An antibody Fv against a helix-turn-helix domain

A surface that mixes acidic side chains, hydrophobic patches and exposed backbone poses a chemical problem: a binder must cover the nonpolar parts while replacing the hydrogen bonds that the polar parts make with water. Here that surface belongs to a helix-turn-helix type 11 domain-containing protein from unclassified Deltaproteobacteria. All structures are computer models, and the effects on binding are predicted from them rather than measured.

Target sequence: MLFDKKEWSDLVMIAEMELVTRMLLCEYCNLFDSKGQAITKPKVLARTVGVTEKDVRKHLTLAKNAGWLETIDIDGHKGYRATVPV

Starting antibody: VH: EVQLLESGGGLVQPGGSLRLSCAASGITFEPKDALYWVRQAPGKGLEWIGSINLYNGGKTYYADSAKGRFTISRDNSKNTLYLQMNSLRAEDTAVYYCARLSTSGGEIYALWGQGTLVTVSS VL: DIQMTQSPSSLSASVGDRVTITCQASESIFRYSLAWYQQKPGKAPKLLIYRADDLQSGVPSRFSGSGSGTDFTLTISSLQPEDFATYYCQQRDIGRNIRYTFGGGTKVEIK

Predicted structure:
Amino acid sequence: MLFDKKEWSDLVMIAEMELVTRMLLCEYCNLFDSKGQAITKPKVLARTVGVTEKDVRKHLTLAKNAGWLETIDIDGHKGYRATVPV
Amino acid sequence: EVQLLESGGGLVQPGGSLRLSCAASGITFEPKDALYWVRQAPGKGLEWIGSINLYNGGKTYYADSAKGRFTISRDNSKNTLYLQMNSLRAEDTAVYYCARLSTSGGEIYALWGQGTLVTVSS
Amino acid sequence: DIQMTQSPSSLSASVGDRVTITCQASESIFRYSLAWYQQKPGKAPKLLIYRADDLQSGVPSRFSGSGSGTDFTLTISSLQPEDFATYYCQQRDIGRNIRYTFGGGTKVEIK
């Protein structure tokens, strides 16, 4: 099944999570390719959401632990694949 | 290899209590995993009882049939999930399964135990 | 809570038949929320399909899922002897009020 960006983002909007985590996931969603994958861009995400890069790393880790992201390697760079919590 | 093993089932009188255990072997639970209990009364369908999320302090969720009577907990050091059942009733008679769902590589994986029978009868 | 209504509750079919089982949710659900399980007598349930139409690894390709919104279907394109089982749909509500609901089950028997 192809990645359904709209469905994933709709689920993010209704799920229980901290506001900063939700804002970062919504912005990260704009970076996903058709497979739901994207290289992590901490500086871009930090500037867009109005938080520090440390906050970006913290909240992306929270999202990963909650089941919204899975760490992957994209050509030697750290990235994430979008997932849905089980 | 990788398995879940339920234990603690048996015969108990109405109003009694019982604690079920679900021991994992061959894996360690991860924060993103969903761990839950499902029961099946004889000749009936599957009923979700409750679950525990491992991230964020282990928040628990319960079906209405279990709320206030059953408590889900875990012990990470023993790789074990628990179901404490109080105020048992005849309608709680069922096989109780524990299950773990996880994701890897974009796929969902489900692991179920063999089940343990709880009989609530005078 | 979201109710999941399965039909039929039971069916009889011959080896080689195409079998269709339906599941209706009481309100619209995400395809990500919908799974199908197989359960044989005396055994734990086995995940067949997740996210409405994704086959679990090791599940034969004769199994397929479809649907969206409220209406979902499990299809066995050519029934085999080992497919005797009860089939359950399940929704997993991953919103703020996490609740999982199984359908009532569909028992598939040999004619």

Numbering is sequential along each chain. Antibody residues are marked VH or VL, and unmarked residues belong to the target. Initially, the first VL binding loop lies against the helix bearing Glu7, Asp10 and Leu11, VH reaches Glu16, Asn65 and Glu70, and both chains meet around the terminal Val86. Each round alters the parent sequence, the best design so far, and its changes carry forward only if they are predicted to improve binding.

The first round puts tyrosine in place of VL Phe30, which rests against Glu7, Asp10 and Leu11, and arginine in place of VL Tyr100, which hydrogen-bonds to the Val86 backbone. The pair is predicted to improve binding and is kept. Both positions retain their contacts, VL Tyr30 adds a hydrogen bond to Asp10, and VL Tyr32 gains a backbone bond with Glu7. A hydroxyl plausibly suits a ring lying beside a carboxylate, though either change may contribute.

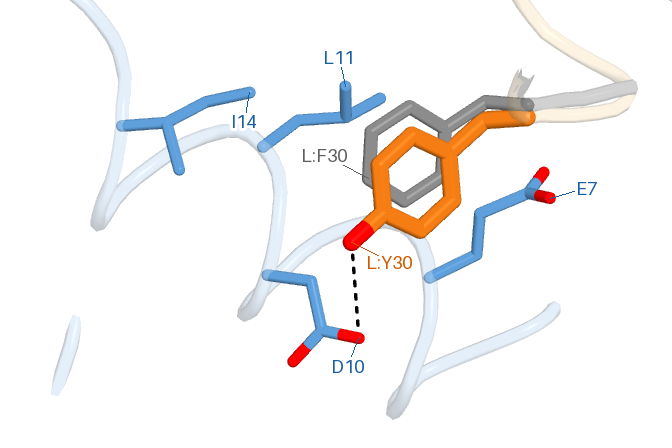
Tyrosine in place of VL Phe30, with the old side chain gray, the new one orange, and target residues Glu7, Asp10, Leu11 and Ile14 blue. The close-ups each come from a single predicted structure, whose polar contacts are dashed; the text follows the consensus of the predictions, so the two can differ.

Next come histidine in place of VH Lys59, the salt-bridge partner of Glu16, and aspartate in place of VL Arg100, bonded to the Val86 backbone. They are predicted to impair binding severely. Neither new residue holds a contact, and the VL Tyr30 bond to Asp10 disappears. Histidine is shorter than lysine and mostly neutral, while aspartate cannot donate to backbone oxygens, so both probably fit poorly.

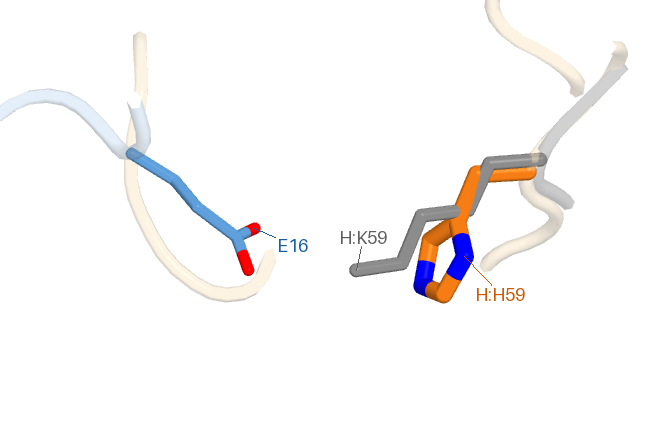
Histidine in place of VH Lys59, shown with Glu16.

Round three places arginine at both VL Tyr30, bonded to Asp10, and VL Tyr32, which lies against Glu7, Trp8, Leu11 and Val84. This is predicted to impair binding. Both arginines form salt bridges with Glu7, but they cover less of the helix. Charge pairing apparently does not repay the loss of aromatic packing.

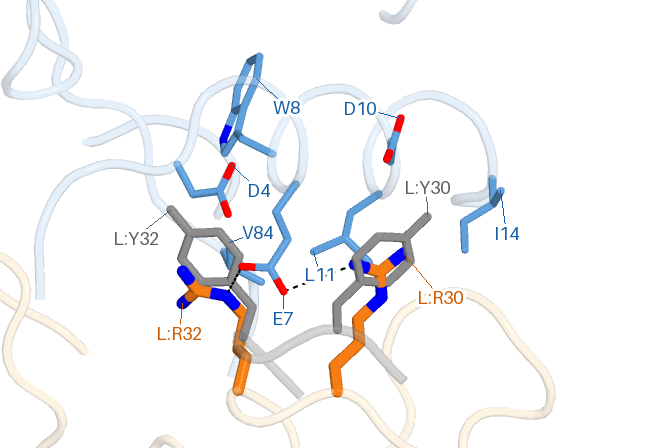
Arginines in place of VL Tyr30 and VL Tyr32, with Glu7, Trp8, Asp10, Leu11 and Val84.

Glycine in place of VH Leu101, which contacts Val86, is then paired with leucine in place of VL Tyr30, which spans Glu7, Asp10 and Leu11. The prediction is impaired binding. Glycine only grazes Val86, VL Leu30 keeps just Leu11, and nearby backbone bonds to Glu7 vanish. Reduced packing at either site could be responsible.

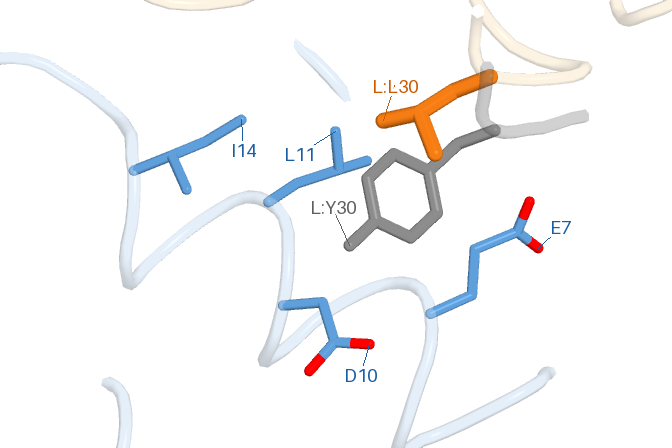
Leucine in place of VL Tyr30, with Glu7, Asp10, Leu11 and Ile14.

The fifth round tries arginine in place of VH Asn53, which has no lasting target contact, and threonine in place of VL Arg31, whose backbone bonds to Glu7. Together they are predicted to improve binding, and both enter the parent sequence. VL Thr31 preserves the backbone bond and adds side-chain packing and hydrogen bonding with Glu7, while VH Arg53 merely brushes Pro85 and Val86. The short hydroxyl side chain offers the more visible explanation, but its effect is not isolated.

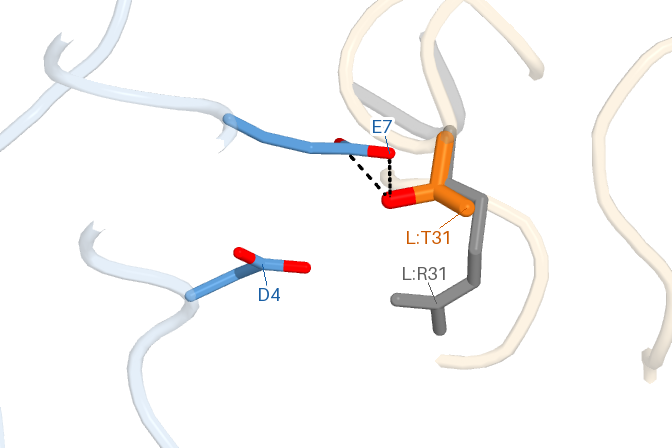
Threonine in place of VL Arg31, with Asp4 and Glu7.

Lysine in place of VH Arg53, at the fringe of Pro85 and Val86, comes with methionine in place of VH Leu101, against Val86. Predicted binding is essentially unchanged, so the parent sequence stays. Each replacement reproduces the old contacts, as might be expected when charge and hydrophobic character are conserved.

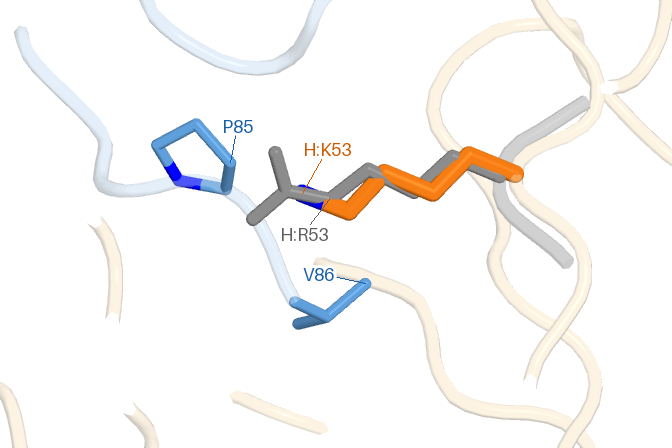
Lysine in place of VH Arg53, with Pro85 and Val86.

Round seven introduces tryptophan in place of VH Tyr36, which bonds to the Val86 backbone, and arginine in place of VL Thr31, which engages Glu7. The changes are predicted to leave binding about the same. Tryptophan loses the Val86 bond, and arginine keeps only the backbone link to Glu7. The contacts do not explain why these losses cost so little, which cautions against crediting threonine alone for the earlier gain.

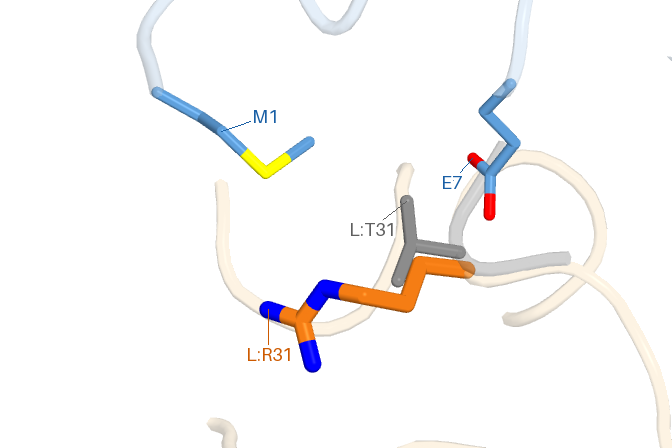
Arginine in place of VL Thr31, with Met1 and Glu7.

The next changes are isoleucine in place of VH Arg53, loosely near Pro85 and Val86, and arginine in place of VH Thr103, which skims Glu70, Val84 and Val86. They are predicted to impair binding. Isoleucine makes no stable contact, although VH Arg103 settles against Thr83 and bonds to the Val84 backbone. Losing a polar residue at VH 53 or accommodating a bulky one at VH 103 may be costly, but the contacts give no clear cause.

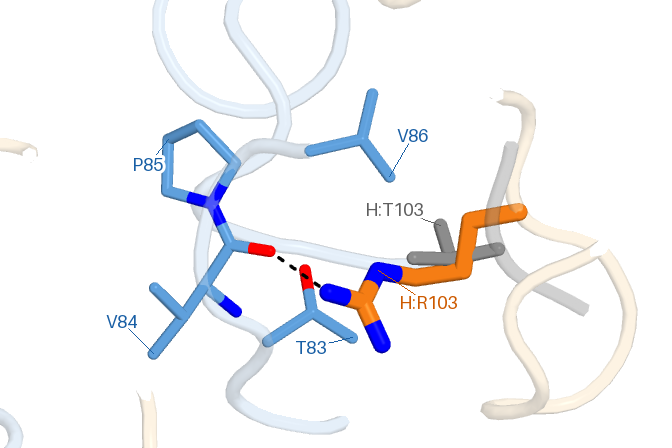
Arginine in place of VH Thr103, with Thr83, Val84, Pro85 and Val86.

Round nine puts glutamate in place of VH Gly106, whose backbone bonds to Glu70, and isoleucine in place of VL Arg92, which bonds to the Pro85 backbone. A large impairment of binding is predicted. Both bonds give way to glancing contacts. Isoleucine has no side-chain donor, and glutamate may distort a glycine turn while bringing negative charge toward Glu70.

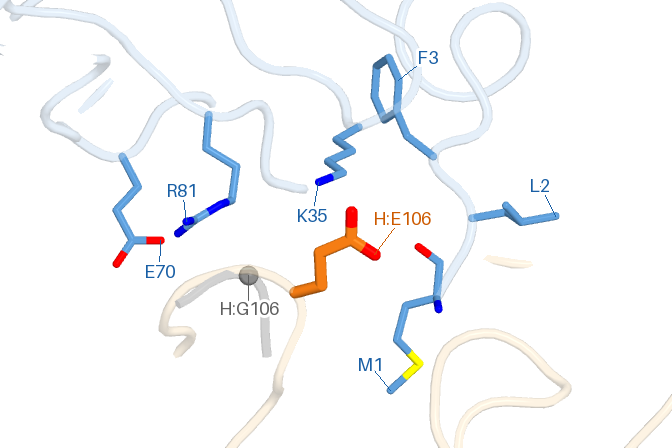
Glutamate in place of VH Gly106, with Met1, Lys35, Glu70 and Arg81.

Leucine in place of VH Gly105, also linked by its backbone to Glu70, accompanies lysine in place of VL Tyr32, the ring among Glu7, Trp8, Leu11 and Val84. The combination is predicted to impair binding greatly. Leucine keeps its backbone bond, but VH Gly106 loses its own. Lysine pairs with Glu7 and abandons the hydrophobic residues, again suggesting that a salt bridge is a poor substitute for this ring, although the disturbed VH loop may share the blame.

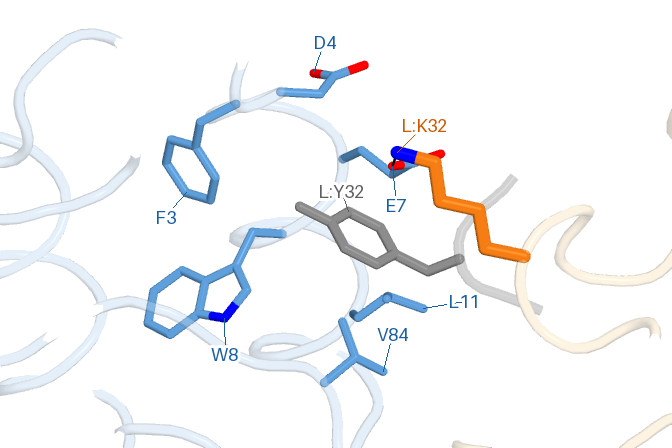
Lysine in place of VL Tyr32, with Glu7, Trp8, Leu11 and Val84.

The eleventh round sets phenylalanine in place of that same VL Tyr32 and tyrosine in place of VL Arg51, which bonds to the Leu2 backbone. Binding is predicted to hold roughly steady, and neither is kept. Phenylalanine preserves the old contacts and also reaches Phe3 and Asp4, while VL Tyr51 exchanges the Leu2 bond for contact with Val84. At VL 32, the ring seems to matter more than the hydroxyl.

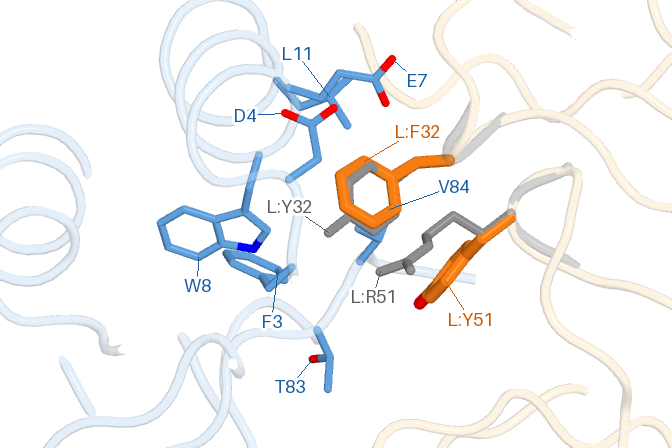
Phenylalanine in place of VL Tyr32 and tyrosine in place of VL Arg51, with Phe3, Asp4, Glu7, Trp8, Leu11 and Val84.

Tryptophan in place of VL Tyr30, the partner of Asp10, is tried with serine in place of VL Arg92, the partner of the Pro85 backbone. This pair is predicted to impair binding sharply. Tryptophan covers Glu7, Leu11 and Ile14 but leaves Asp10, and serine falls out of contact. The larger ring may also displace VL Thr31, which loses its side-chain hold on Glu7. Both replacements of VL Arg92 so far accompany large losses, though neither occurs alone.

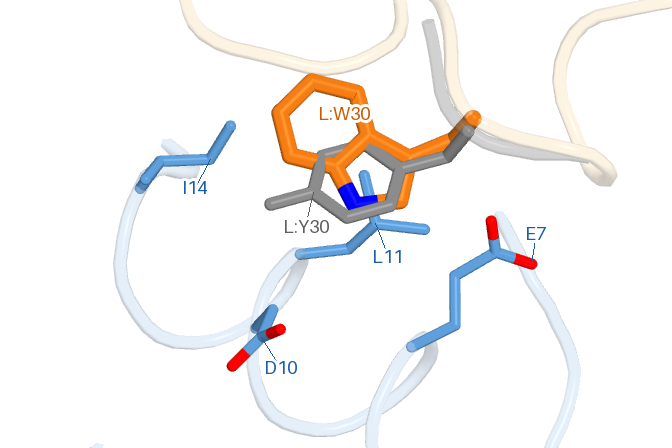
Tryptophan in place of VL Tyr30, with Glu7, Asp10, Leu11 and Ile14.

Round thirteen puts glutamine in place of VH Asp33, which grazes Val86, and valine in place of VH Ala34, which sits against it. It also puts leucine in place of VL Tyr30 and serine in place of VL Tyr32, the rings over Glu7 and Leu11. The set is predicted to impair binding severely. Contacts at the two VH positions hardly alter, but leucine retains only Leu11 and serine only a hydrogen bond to Glu7. Uncovering the helix is the likeliest cause.

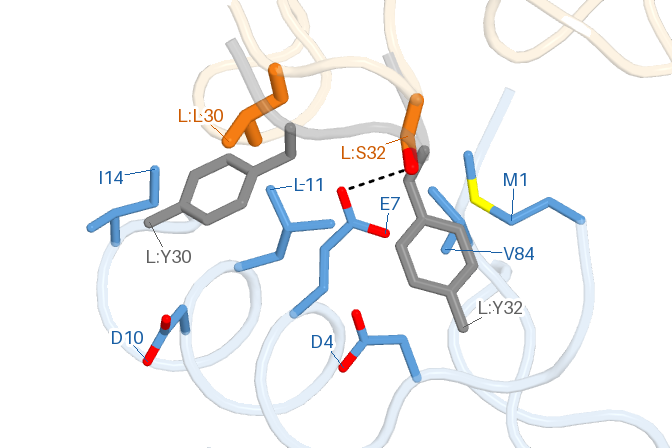
Leucine in place of VL Tyr30 and serine in place of VL Tyr32, with Glu7, Asp10, Leu11 and Val84.

The following round brings leucine in place of VH Pro31, against Asn65, and methionine in place of VH Leu101, against Val86. With them come leucine in place of VL Ser33 and tyrosine in place of VL Ile98, both at positions lacking a regular contact. These changes are predicted to improve binding, and all four carry forward. The VH residues keep their partners, VL Leu33 reaches Leu11, and VL Tyr98 lies against Val86 and bonds to its backbone. Elsewhere, VH Arg53 gains a bond to the Ala66 backbone. Fuller burial of Leu11 and Val86 is a reasonable explanation, though no single change can be credited.

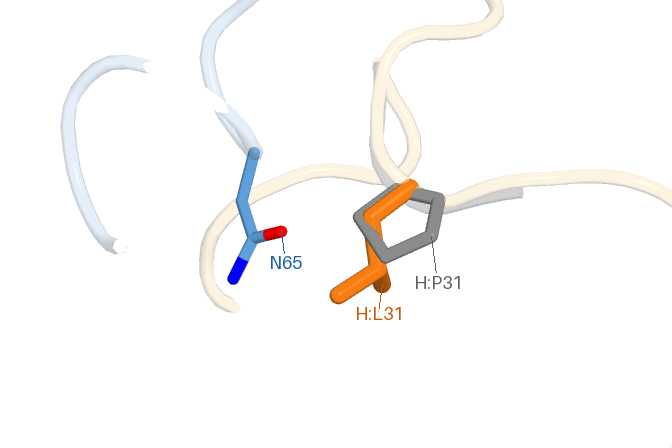
Leucine in place of VH Pro31, shown with Asn65.

Arginine in place of VH Lys32, joined backbone to backbone with Asn65, is combined with glutamate in place of VL Asp54, which contacts Met1. No appreciable shift in binding is predicted, and the parent sequence stands. Arginine adds contact with Gly67 and hydrogen bonds to Thr83 and the backbones of Lys64 and Leu69, while glutamate loosens from Met1. That loss, or the cost of immobilizing a long side chain, may offset the new bonds.

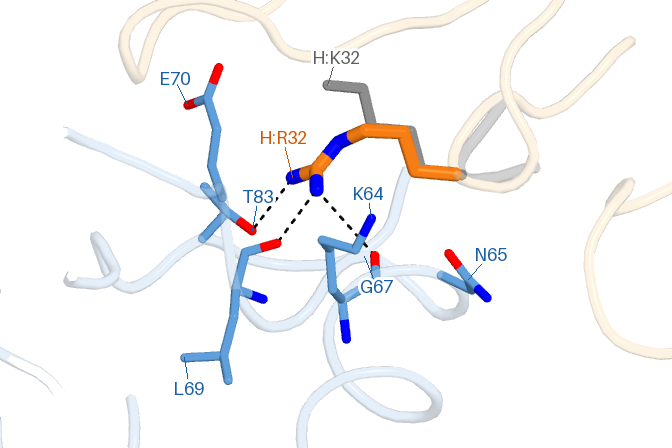
Arginine in place of VH Lys32, with Lys64, Asn65, Gly67, Leu69 and Thr83.

Round sixteen has threonine in place of VH Leu54, which lacks a stable contact, arginine in place of VH Ser104, which skims Glu70, aspartate in place of VH Gly105, backbone-bonded to Glu70, and lysine in place of VL Thr31, bonded to Glu7. Predicted binding remains much the same. VH Asp105 keeps its bond despite the like charge of Glu70, and VL Lys31 keeps only its backbone bond. A new salt bridge from VH Lys32 to Glu70 may compensate.

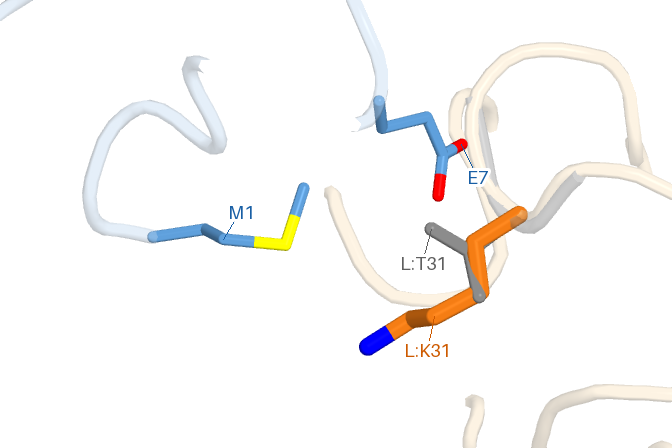
Lysine in place of VL Thr31, with Met1 and Glu7.

Aspartate in place of VH Tyr36, now only lightly touching Val86, comes with histidine in place of VL Tyr30, which covers Glu7, Asp10, Leu11 and Ile14. The two are predicted to impair binding. Histidine bonds to Glu7 but gives up Asp10 and Ile14, aspartate makes no lasting contact, and the VH Lys59 bridge to Glu16 breaks. Both the smaller ring and the added negative charge could contribute.

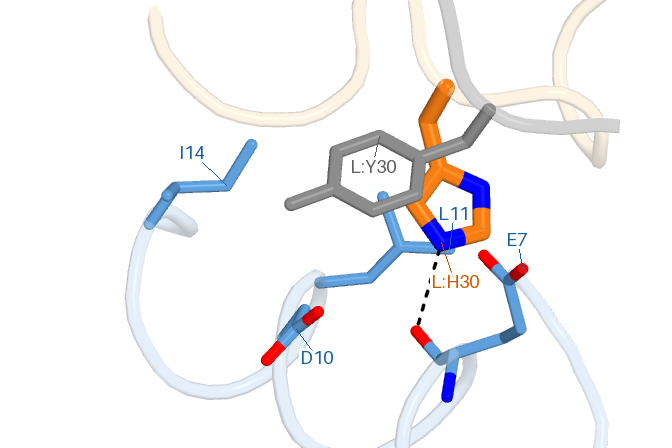
Histidine in place of VL Tyr30, with Glu7, Asp10, Leu11 and Ile14.

Round eighteen puts glycine in place of VH Ala34, against Val86, and aspartate in place of VL Leu33, against Leu11. This is predicted to impair binding greatly. Glycine scarcely reaches Val86, and aspartate leaves Leu11. The likely penalty is lost hydrophobic contact, compounded by a carboxylate near an acidic helix.

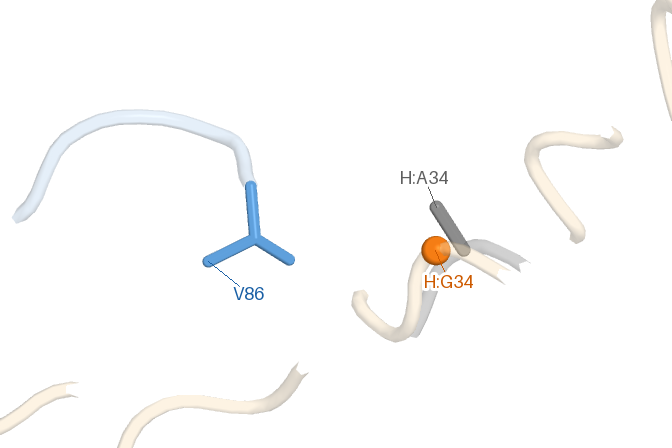
Glycine in place of VH Ala34, shown with Val86.

The best design is the parent sequence established in round fourteen. It carries VH Leu31, VH Arg53 and VH Met101 with VL Tyr30, VL Thr31, VL Leu33, VL Tyr98 and VL Arg100. Its interface is modelled with confidence, and it is predicted to bind far better than the starting antibody.

Final antibody: VH: EVQLLESGGGLVQPGGSLRLSCAASGITFELKDALYWVRQAPGKGLEWIGSIRLYNGGKTYYADSAKGRFTISRDNSKNTLYLQMNSLRAEDTAVYYCARMSTSGGEIYALWGQGTLVTVSS VL: DIQMTQSPSSLSASVGDRVTITCQASESIYTYLLAWYQQKPGKAPKLLIYRADDLQSGVPSRFSGSGSGTDFTLTISSLQPEDFATYYCQQRDIGRNYRRTFGGGTKVEIK

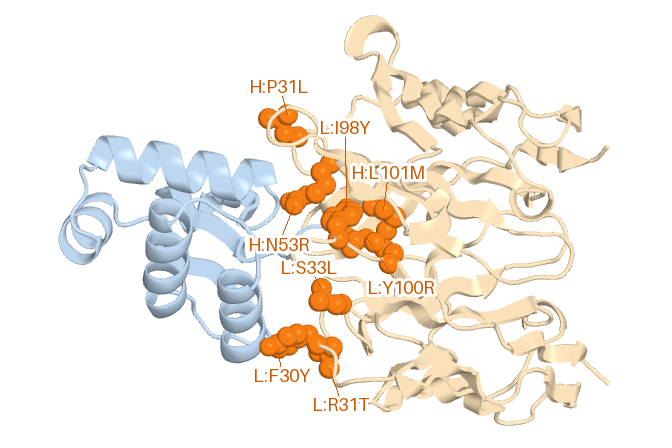
The final complex, with the target pale blue, the antibody pale orange, and side chains that differ from the start as orange spheres.

Along the helix from Glu7 to Ile14, the predictions favor hydrophobic cover edged with neutral hydrogen-bond donors: tyrosine at VL 30, tyrosine or phenylalanine at VL 32, and leucine at VL 33, with more latitude at VL 31. Around Pro85 and Val86, they favor nonpolar contact from alanine at VH 34 and leucine or methionine at VH 101, together with donors long enough to reach the target backbone, namely arginine at VL 92 and VL 100 and tyrosine at VL 98. The preferred designs also keep a basic residue at VH 53, lysine at VH 59 for Glu16, and glycine at VH 106 for Glu70.

Because the changes come in groups, these preferences remain inferences. The predictions weigh against trading the aromatic rings for salt bridges, shrinking the side chains that meet Leu11 and Val86, and putting carboxylates where hydrophobic groups or hydrogen-bond donors engage the target.